# Nanobody interface with a DUF4258 protein

The target is a DUF4258 domain-containing protein from a Deltaproteobacteria bacterium. Its site combines a β-strand with neighbouring helices and loops.

Target sequence: MGAGQLVEINKRLEPDEATKVISDIVRHGGEIVLSRHCRNRMNERNLSMHDLLAVLLNGVVEGSPEYSKEHEQYRYKVTGQTIDSGKATAVTVILNHRSILIVTVY

Starting nanobody: QVQLQESGGGLVQPGGSLRLSCTASESSFIVYDMGWYRQISGKERELVARINSGDGRKDYSDSVKGRFTITRDNTKNTVYLQMNSLKRGDTAVYYCNAKYIFEPYRISIWGQGTQVTVSS

Predicted starting complex, target first:
């Protein structure tokens, strides 16, 4: 790891910053934790892992983050295109510098 | 998407035994590293036991070594946790965990949990 800035994971990130942090964690071998609710929602929407990854890698954080007391972190709404040009939003928590949690998808 | 379903929890007296099961909904189970974690009320979720997909190597937390055994049956897509010599301190919600590579991404999946209560 170079001399770059450490991510301060408990603070609220601006949308552009959160977008970058989330996609960087995924690109650099970070752990993607899928909640049971997320998995159920993916099945209901017929979303594949490829669809979810497309959203996380190429989507953008939209709207205001909401604080989650359960996770003691902000939830970020990452919106992007699925593989076949649909739209989906992944509600994402940054757990640490190497791990994210997907709370739900819609 | 892969789903995990735990079963086998319940109420048992100290010194008793329980067997937890966790069944995966997908036939590619054989490539999953499987594990059991537990969350004692008021504490962080902690590792209990894991079993590697490839070589079948098992890891146990010190608090359960000699009392708990993790096994897997790839024909049934199921991992088991045999819990013997249970103590009141083993009371917790037990969660099944699966980890796998969706090349090149690392995916982690949790079950919903099953309650184990050790009480007289």

All structures and binding outcomes here come from computation, not measurement. Numbering is sequential along each chain rather than by an antibody scheme. Every edit is to the binder, and each mutant is compared with the baseline, the best design so far.

## CDR2 and the CDR3 contact surface

S53→A and Y100→L replace residues with no steady target contact. Predicted affinity decreases. The mutant cannot be placed reliably, so contacts offer no explanation.

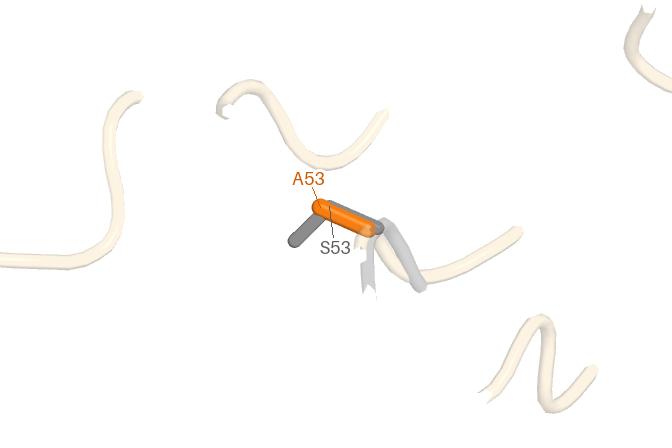
S53→A is overlaid on the baseline pose, old side chain gray and new orange, with no target residue (blue elsewhere) near enough to draw. The close-ups each come from a single predicted structure, whose polar contacts are dashed; the description keeps to bonds found in a majority of the models.

R106→L and I109→E alter an arginine hydrogen-bonded to the backbone of target G29 and I32, and an isoleucine resting against target R39. Computed binding holds level, and the baseline stays. Binder E109 forms a salt bridge with target R39, perhaps offset by losing the G29 bond and several contacts from the binder's N-terminus.

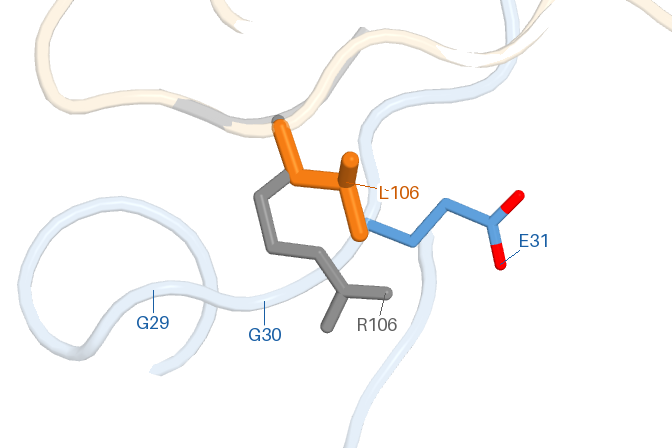
R106→L appears beside target G29, G30 and E31.

K99→F and F102→H replace the salt-bridge partner of target E31 and a ring lying against target M49, H50 and L53. Predicted binding is far weaker, with no dependable pose. Lost charge pairing and poorer hydrophobic packing could both contribute.

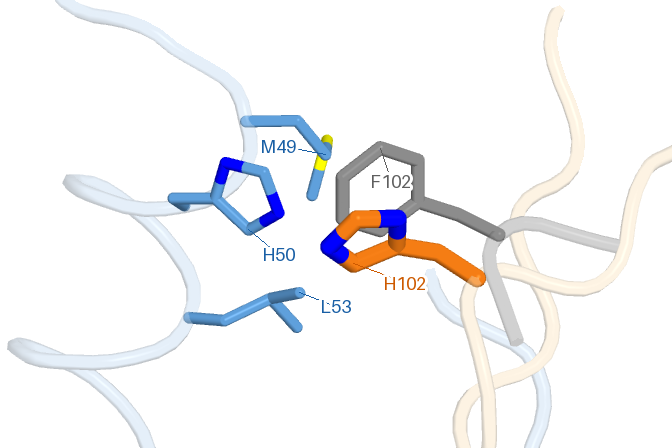
F102→H is shown with target M49, H50 and L53.

K99→S changes only the lysine paired with target E31. Computed binding goes down, and the binder's placement becomes uncertain. Serine, short and neutral, presumably offers nothing in place of the salt bridge.

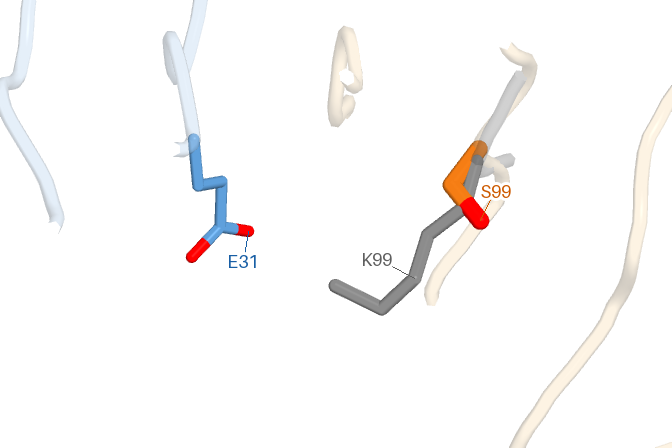
K99→S is drawn with target E31.

K99→Y, F102→M and I109→F change the residues facing target E31, the M49/H50/L53 patch and R39, respectively. Predicted affinity is about the same, and none is kept. The salt bridge and some N-terminal contacts disappear, but binder M102 still covers the patch, F109 adds target L34, and binder W110 reaches target E31 and V33. These gains may balance the losses.

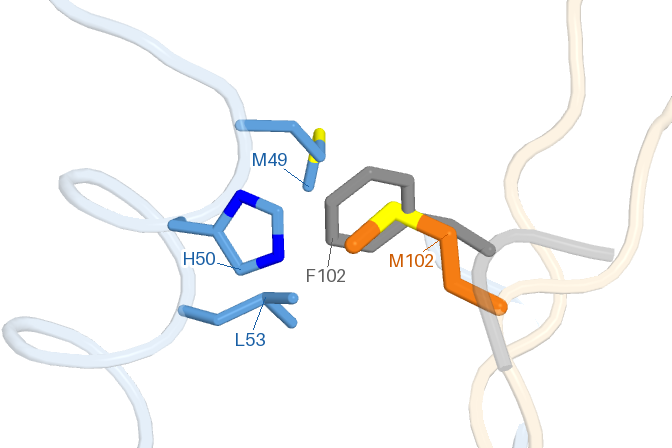
F102→M faces target M49, H50 and L53.

Y105→F, R106→L and S108→D come together. Binder Y105 touches target V26, L53 and L57, while the other two pair with the target strand, the serine also hydrogen-bonding to target E31. The modelled interface deteriorates sharply, leaving no reliable pose. Repulsion between aspartate and E31 is plausible, though not isolated.

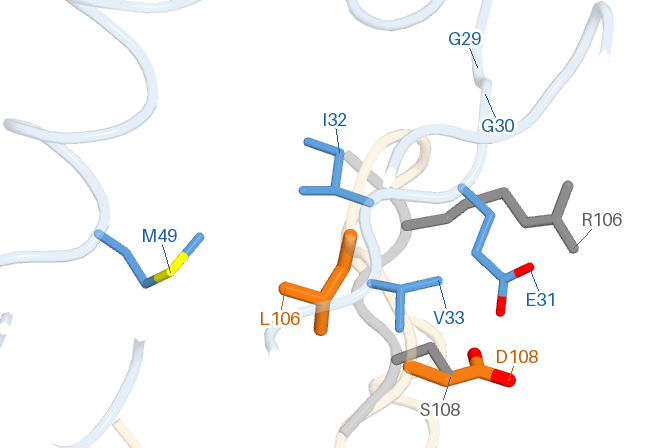
S108→D and R106→L are overlaid on the baseline pose near target G29 to V33 and M49.

## The CDR3 turn and its surroundings

P104→R replaces a proline that makes no steady target contact. Predicted affinity increases greatly, and this mutant becomes the baseline. The arginine makes no lasting contact either, but neighbouring binder E103 now touches and hydrogen-bonds to target H50. Releasing proline's backbone constraint may let the loop settle closer.

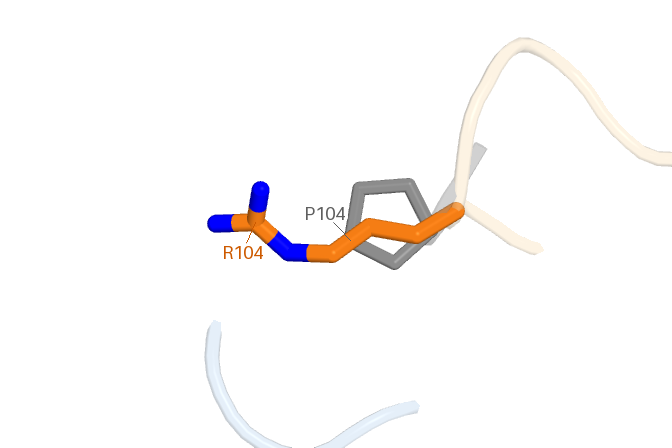
P104→R is shown with no target residue in drawing range.

R106→W and I109→L alter the backbone partner of target I32 and the side chain against target R39. The pair is predicted to destabilize the complex. Both contacts persist and the leucine adds target L34, so the contacts leave the decline unexplained.

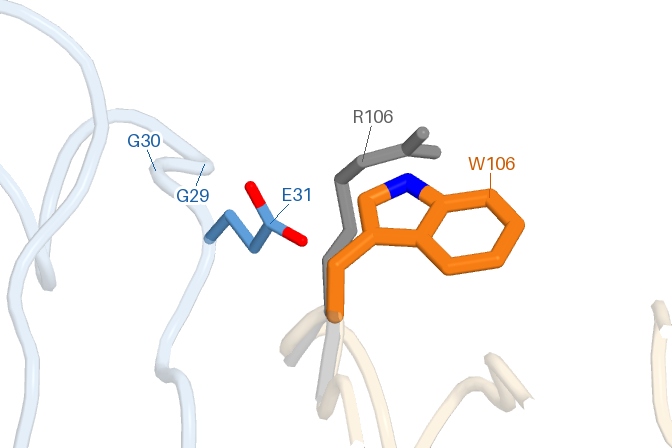
R106→W sits beside target G29, G30 and E31.

E103→N and Y105→M change the partner of target H50 and the ring against target V26, L53 and L57. Computed binding goes down steeply. Asparagine keeps the hydrogen bond but loses its packing against H50, while methionine trades target L57 for I32. Either poorer fit could outweigh a new backbone bond to target G30.

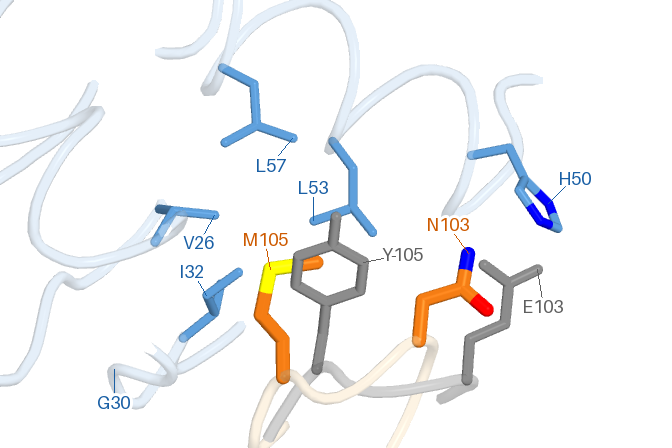
Y105→M and E103→N appear with target V26, G30, I32, H50, L53 and L57.

## CDR2 and the two sides of CDR3

R57→S edits a CDR2 residue without steady target contact. Predicted binding is essentially unchanged, and the edit is not kept. Serine also stays clear, suggesting that this position contributes little.

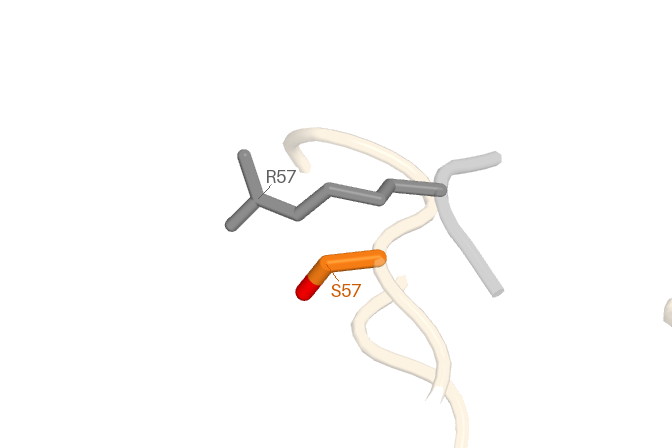
R57→S has no target residue close enough to draw.

Y105→W, I107→L and S108→V alter residues touching target V26/L53/L57, I32/L34/M49 and the E31 to L34 strand, respectively. The modelled interface deteriorates. Among those target residues, tryptophan retains only L53, leucine loses L34, and valine keeps the strand pairing without the E31 hydrogen bond. Shape appears to matter beyond hydrophobicity.

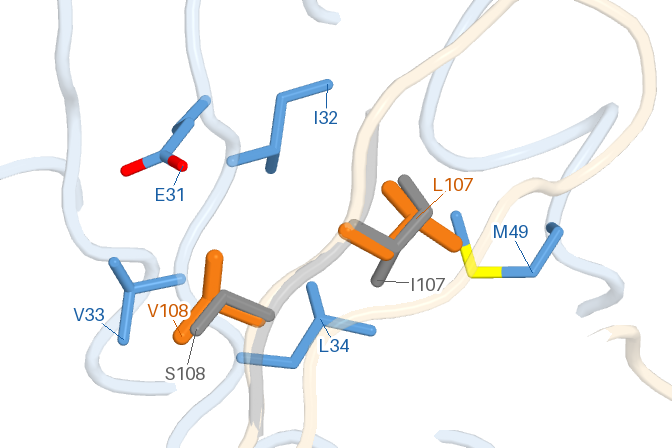
S108→V and I107→L lie along target E31 to L34 and M49.

Y100→R replaces a tyrosine with no firm hold on the target. Predicted affinity decreases. The new arginine finds no partner, while binder R106 regains its bond to target G29 but approaches target R98. Repulsion between those like charges may contribute.

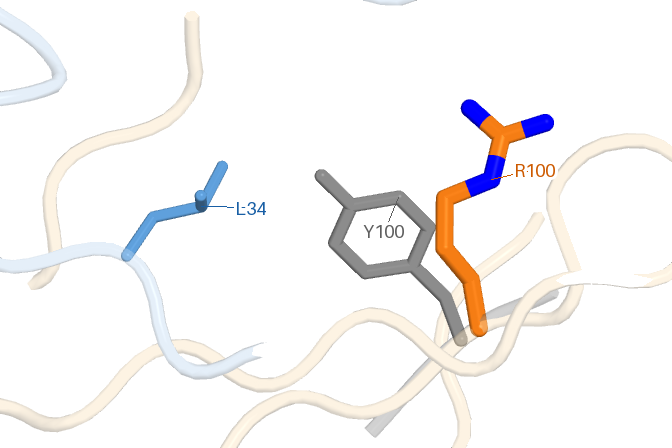
Y100→R is drawn with target L34.

Y100→N and S108→A change that same tyrosine and the serine hydrogen-bonded to target E31. Predicted binding is much weaker, and no trustworthy pose emerges. Asparagine may support the loop poorly, but its effect cannot be separated from the loss of the serine hydroxyl.

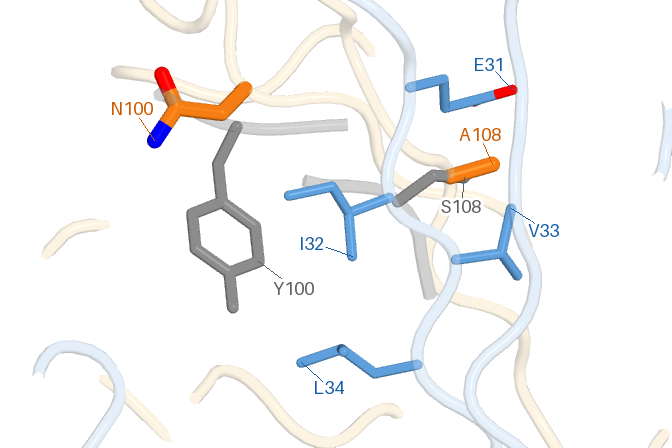
S108→A and Y100→N are overlaid on the baseline pose beside target E31 to L34.

## The helical patch around target H50

F102→L replaces the ring covering target M49, H50 and L53. Computed binding goes down. Leucine misses L53, and binder E103 stops packing against H50, suggesting that this patch needs a side chain with more reach.

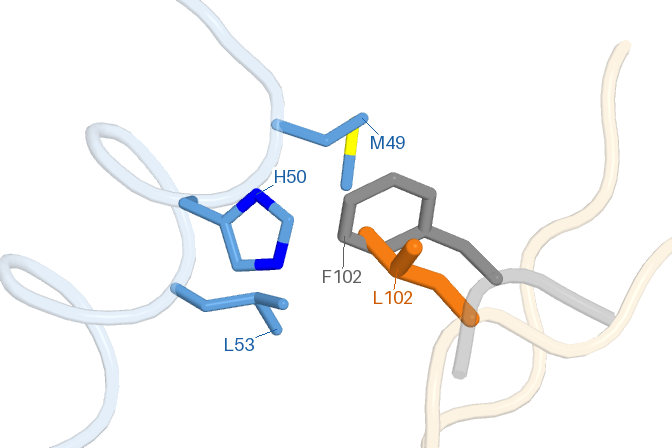
F102→L is shown against target M49, H50 and L53.

F102→T and R106→H change that ring and the backbone partner of target I32. Together they are predicted to destabilize the complex severely, and the pose is unresolved. Threonine is probably too small and polar for the patch, though histidine may share responsibility.

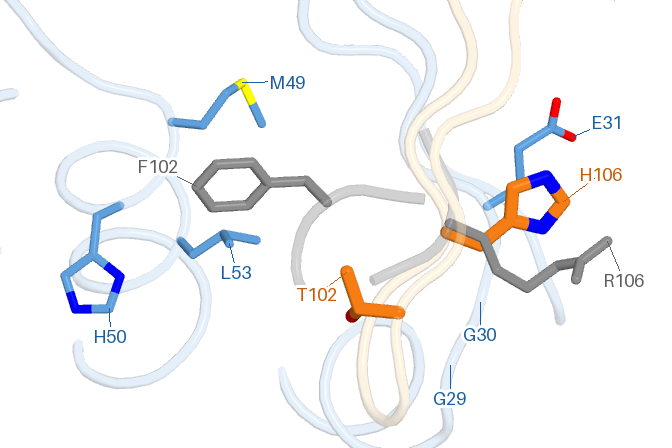
R106→H and F102→T appear with target G29 to E31, M49, H50 and L53.

F102→V and R106→H alter the same patch and strand contacts. Predicted affinity decreases sharply. Histidine keeps the backbone bond, but valine reaches only target H50. Binder K99 loses its salt bridge and E103 its contacts, although W110 gains some. A short side chain at binder position 102 may unsettle the whole loop.

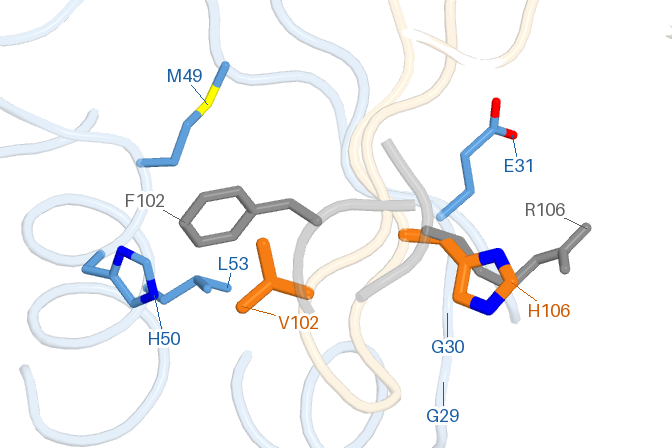
R106→H and F102→V are drawn with target G29 to E31, M49, H50 and L53.

## The paired strand and surrounding loops

S28→G and I101→L replace residues without steady target contact, while S108→A changes the strand residue hydrogen-bonded to target E31. Computed binding goes up, and all three enter the baseline. Alanine loses that bond but preserves the backbone pairing and packing against target E31 and V33, and binder K99 now also leans against E31. The hydroxyl seems dispensable here, but no single edit can be credited.

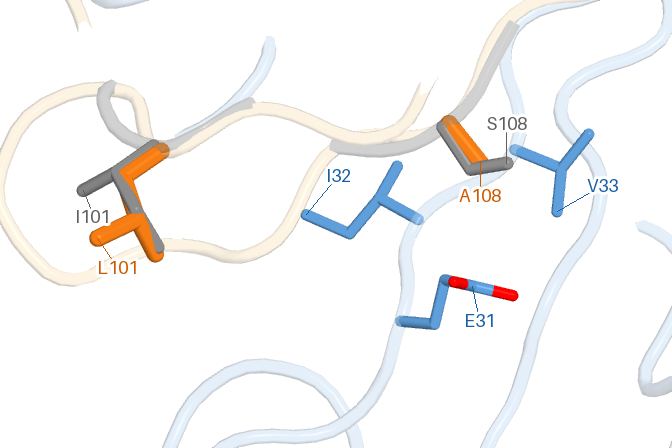
S108→A and I101→L are shown with target E31, I32 and V33.

S53→M and Y100→L change a serine without steady contact and a tyrosine that only grazes target L34. The modelled interface improves, and both are carried forward. Neither new residue holds the target, but binder F29 now meets target M49 and binder Q1 makes a backbone hydrogen bond to target N43, while binder K99 loses its extra packing. The benefit is probably indirect. Y100→L accompanies a decline when paired with S53→A in the starting design, so the partner edit or the background appears to matter.

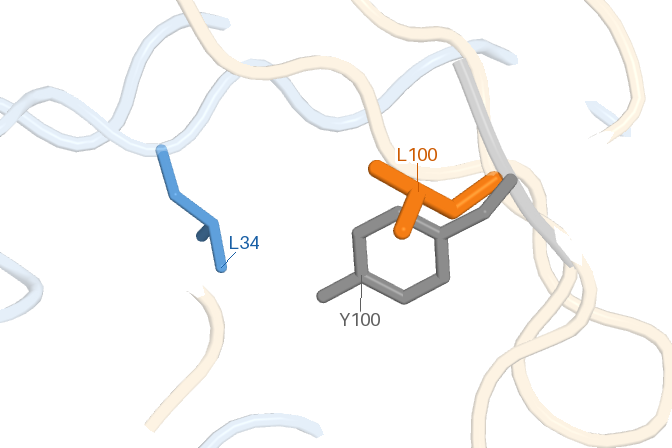
Y100→L appears near target L34.

I107→R replaces the side chain nestled among target I32, L34 and M49. Predicted binding is far weaker, with no credible pose. The likely cause is the cost of burying a long, charged side chain among nonpolar groups.

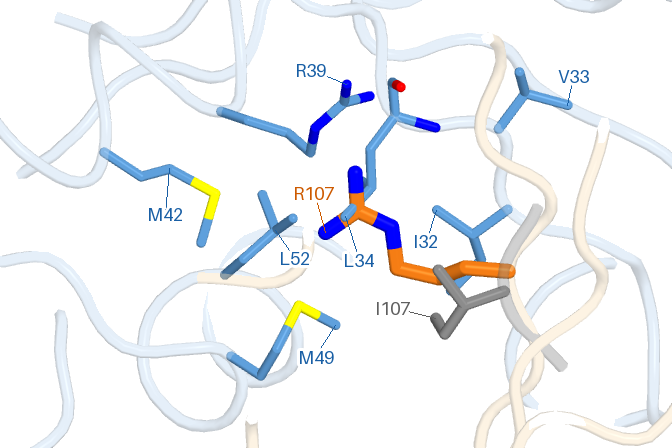
I107→R is overlaid on the baseline pose among target I32 to L34, R39, M42, M49 and L52.

## The whole interface

The best design carries S28→G, S53→M, Y100→L, I101→L, P104→R and S108→A. Its interface is modelled with confidence, and its predicted binding is far stronger than at the start.

Final sequence: QVQLQESGGGLVQPGGSLRLSCTASESGFIVYDMGWYRQISGKERELVARINMGDGRKDYSDSVKGRFTITRDNTKNTVYLQMNSLKRGDTAVYYCNAKLLFERYRIAIWGQGTQVTVSS

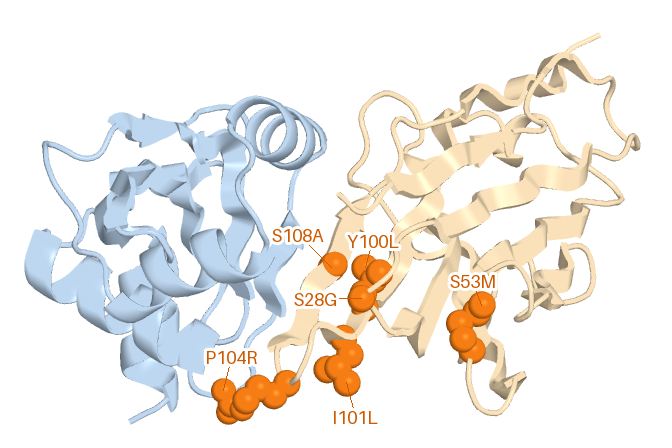
The final complex has the target in pale blue, the binder in pale orange and the changed side chains as orange spheres.

The predictions favor a CDR3 whose backbone, at positions 106 and 108, pairs with target I32 and L34, supported by well-fitted hydrophobic side chains. These are binder I107 against target I32, L34 and M49, binder Y105 against target V26, L53 and L57, and binder F102 (possibly methionine) across target M49, H50 and L53. Around this core, they favor binder K99 paired with target E31, binder E103 at target H50, and a small neutral residue at binder position 108. The framework adds contacts with the target helix from R36 to N43.

Residues without direct contact matter too: the predictions prefer arginine to proline at binder position 104, and favor M53 with L100 in this background. In the binder, they argue against short side chains at 102, arginine at 100 or 107 and an uncompensated loss of K99. Less certainly, they disfavor aspartate at 108 and replacements for Y105.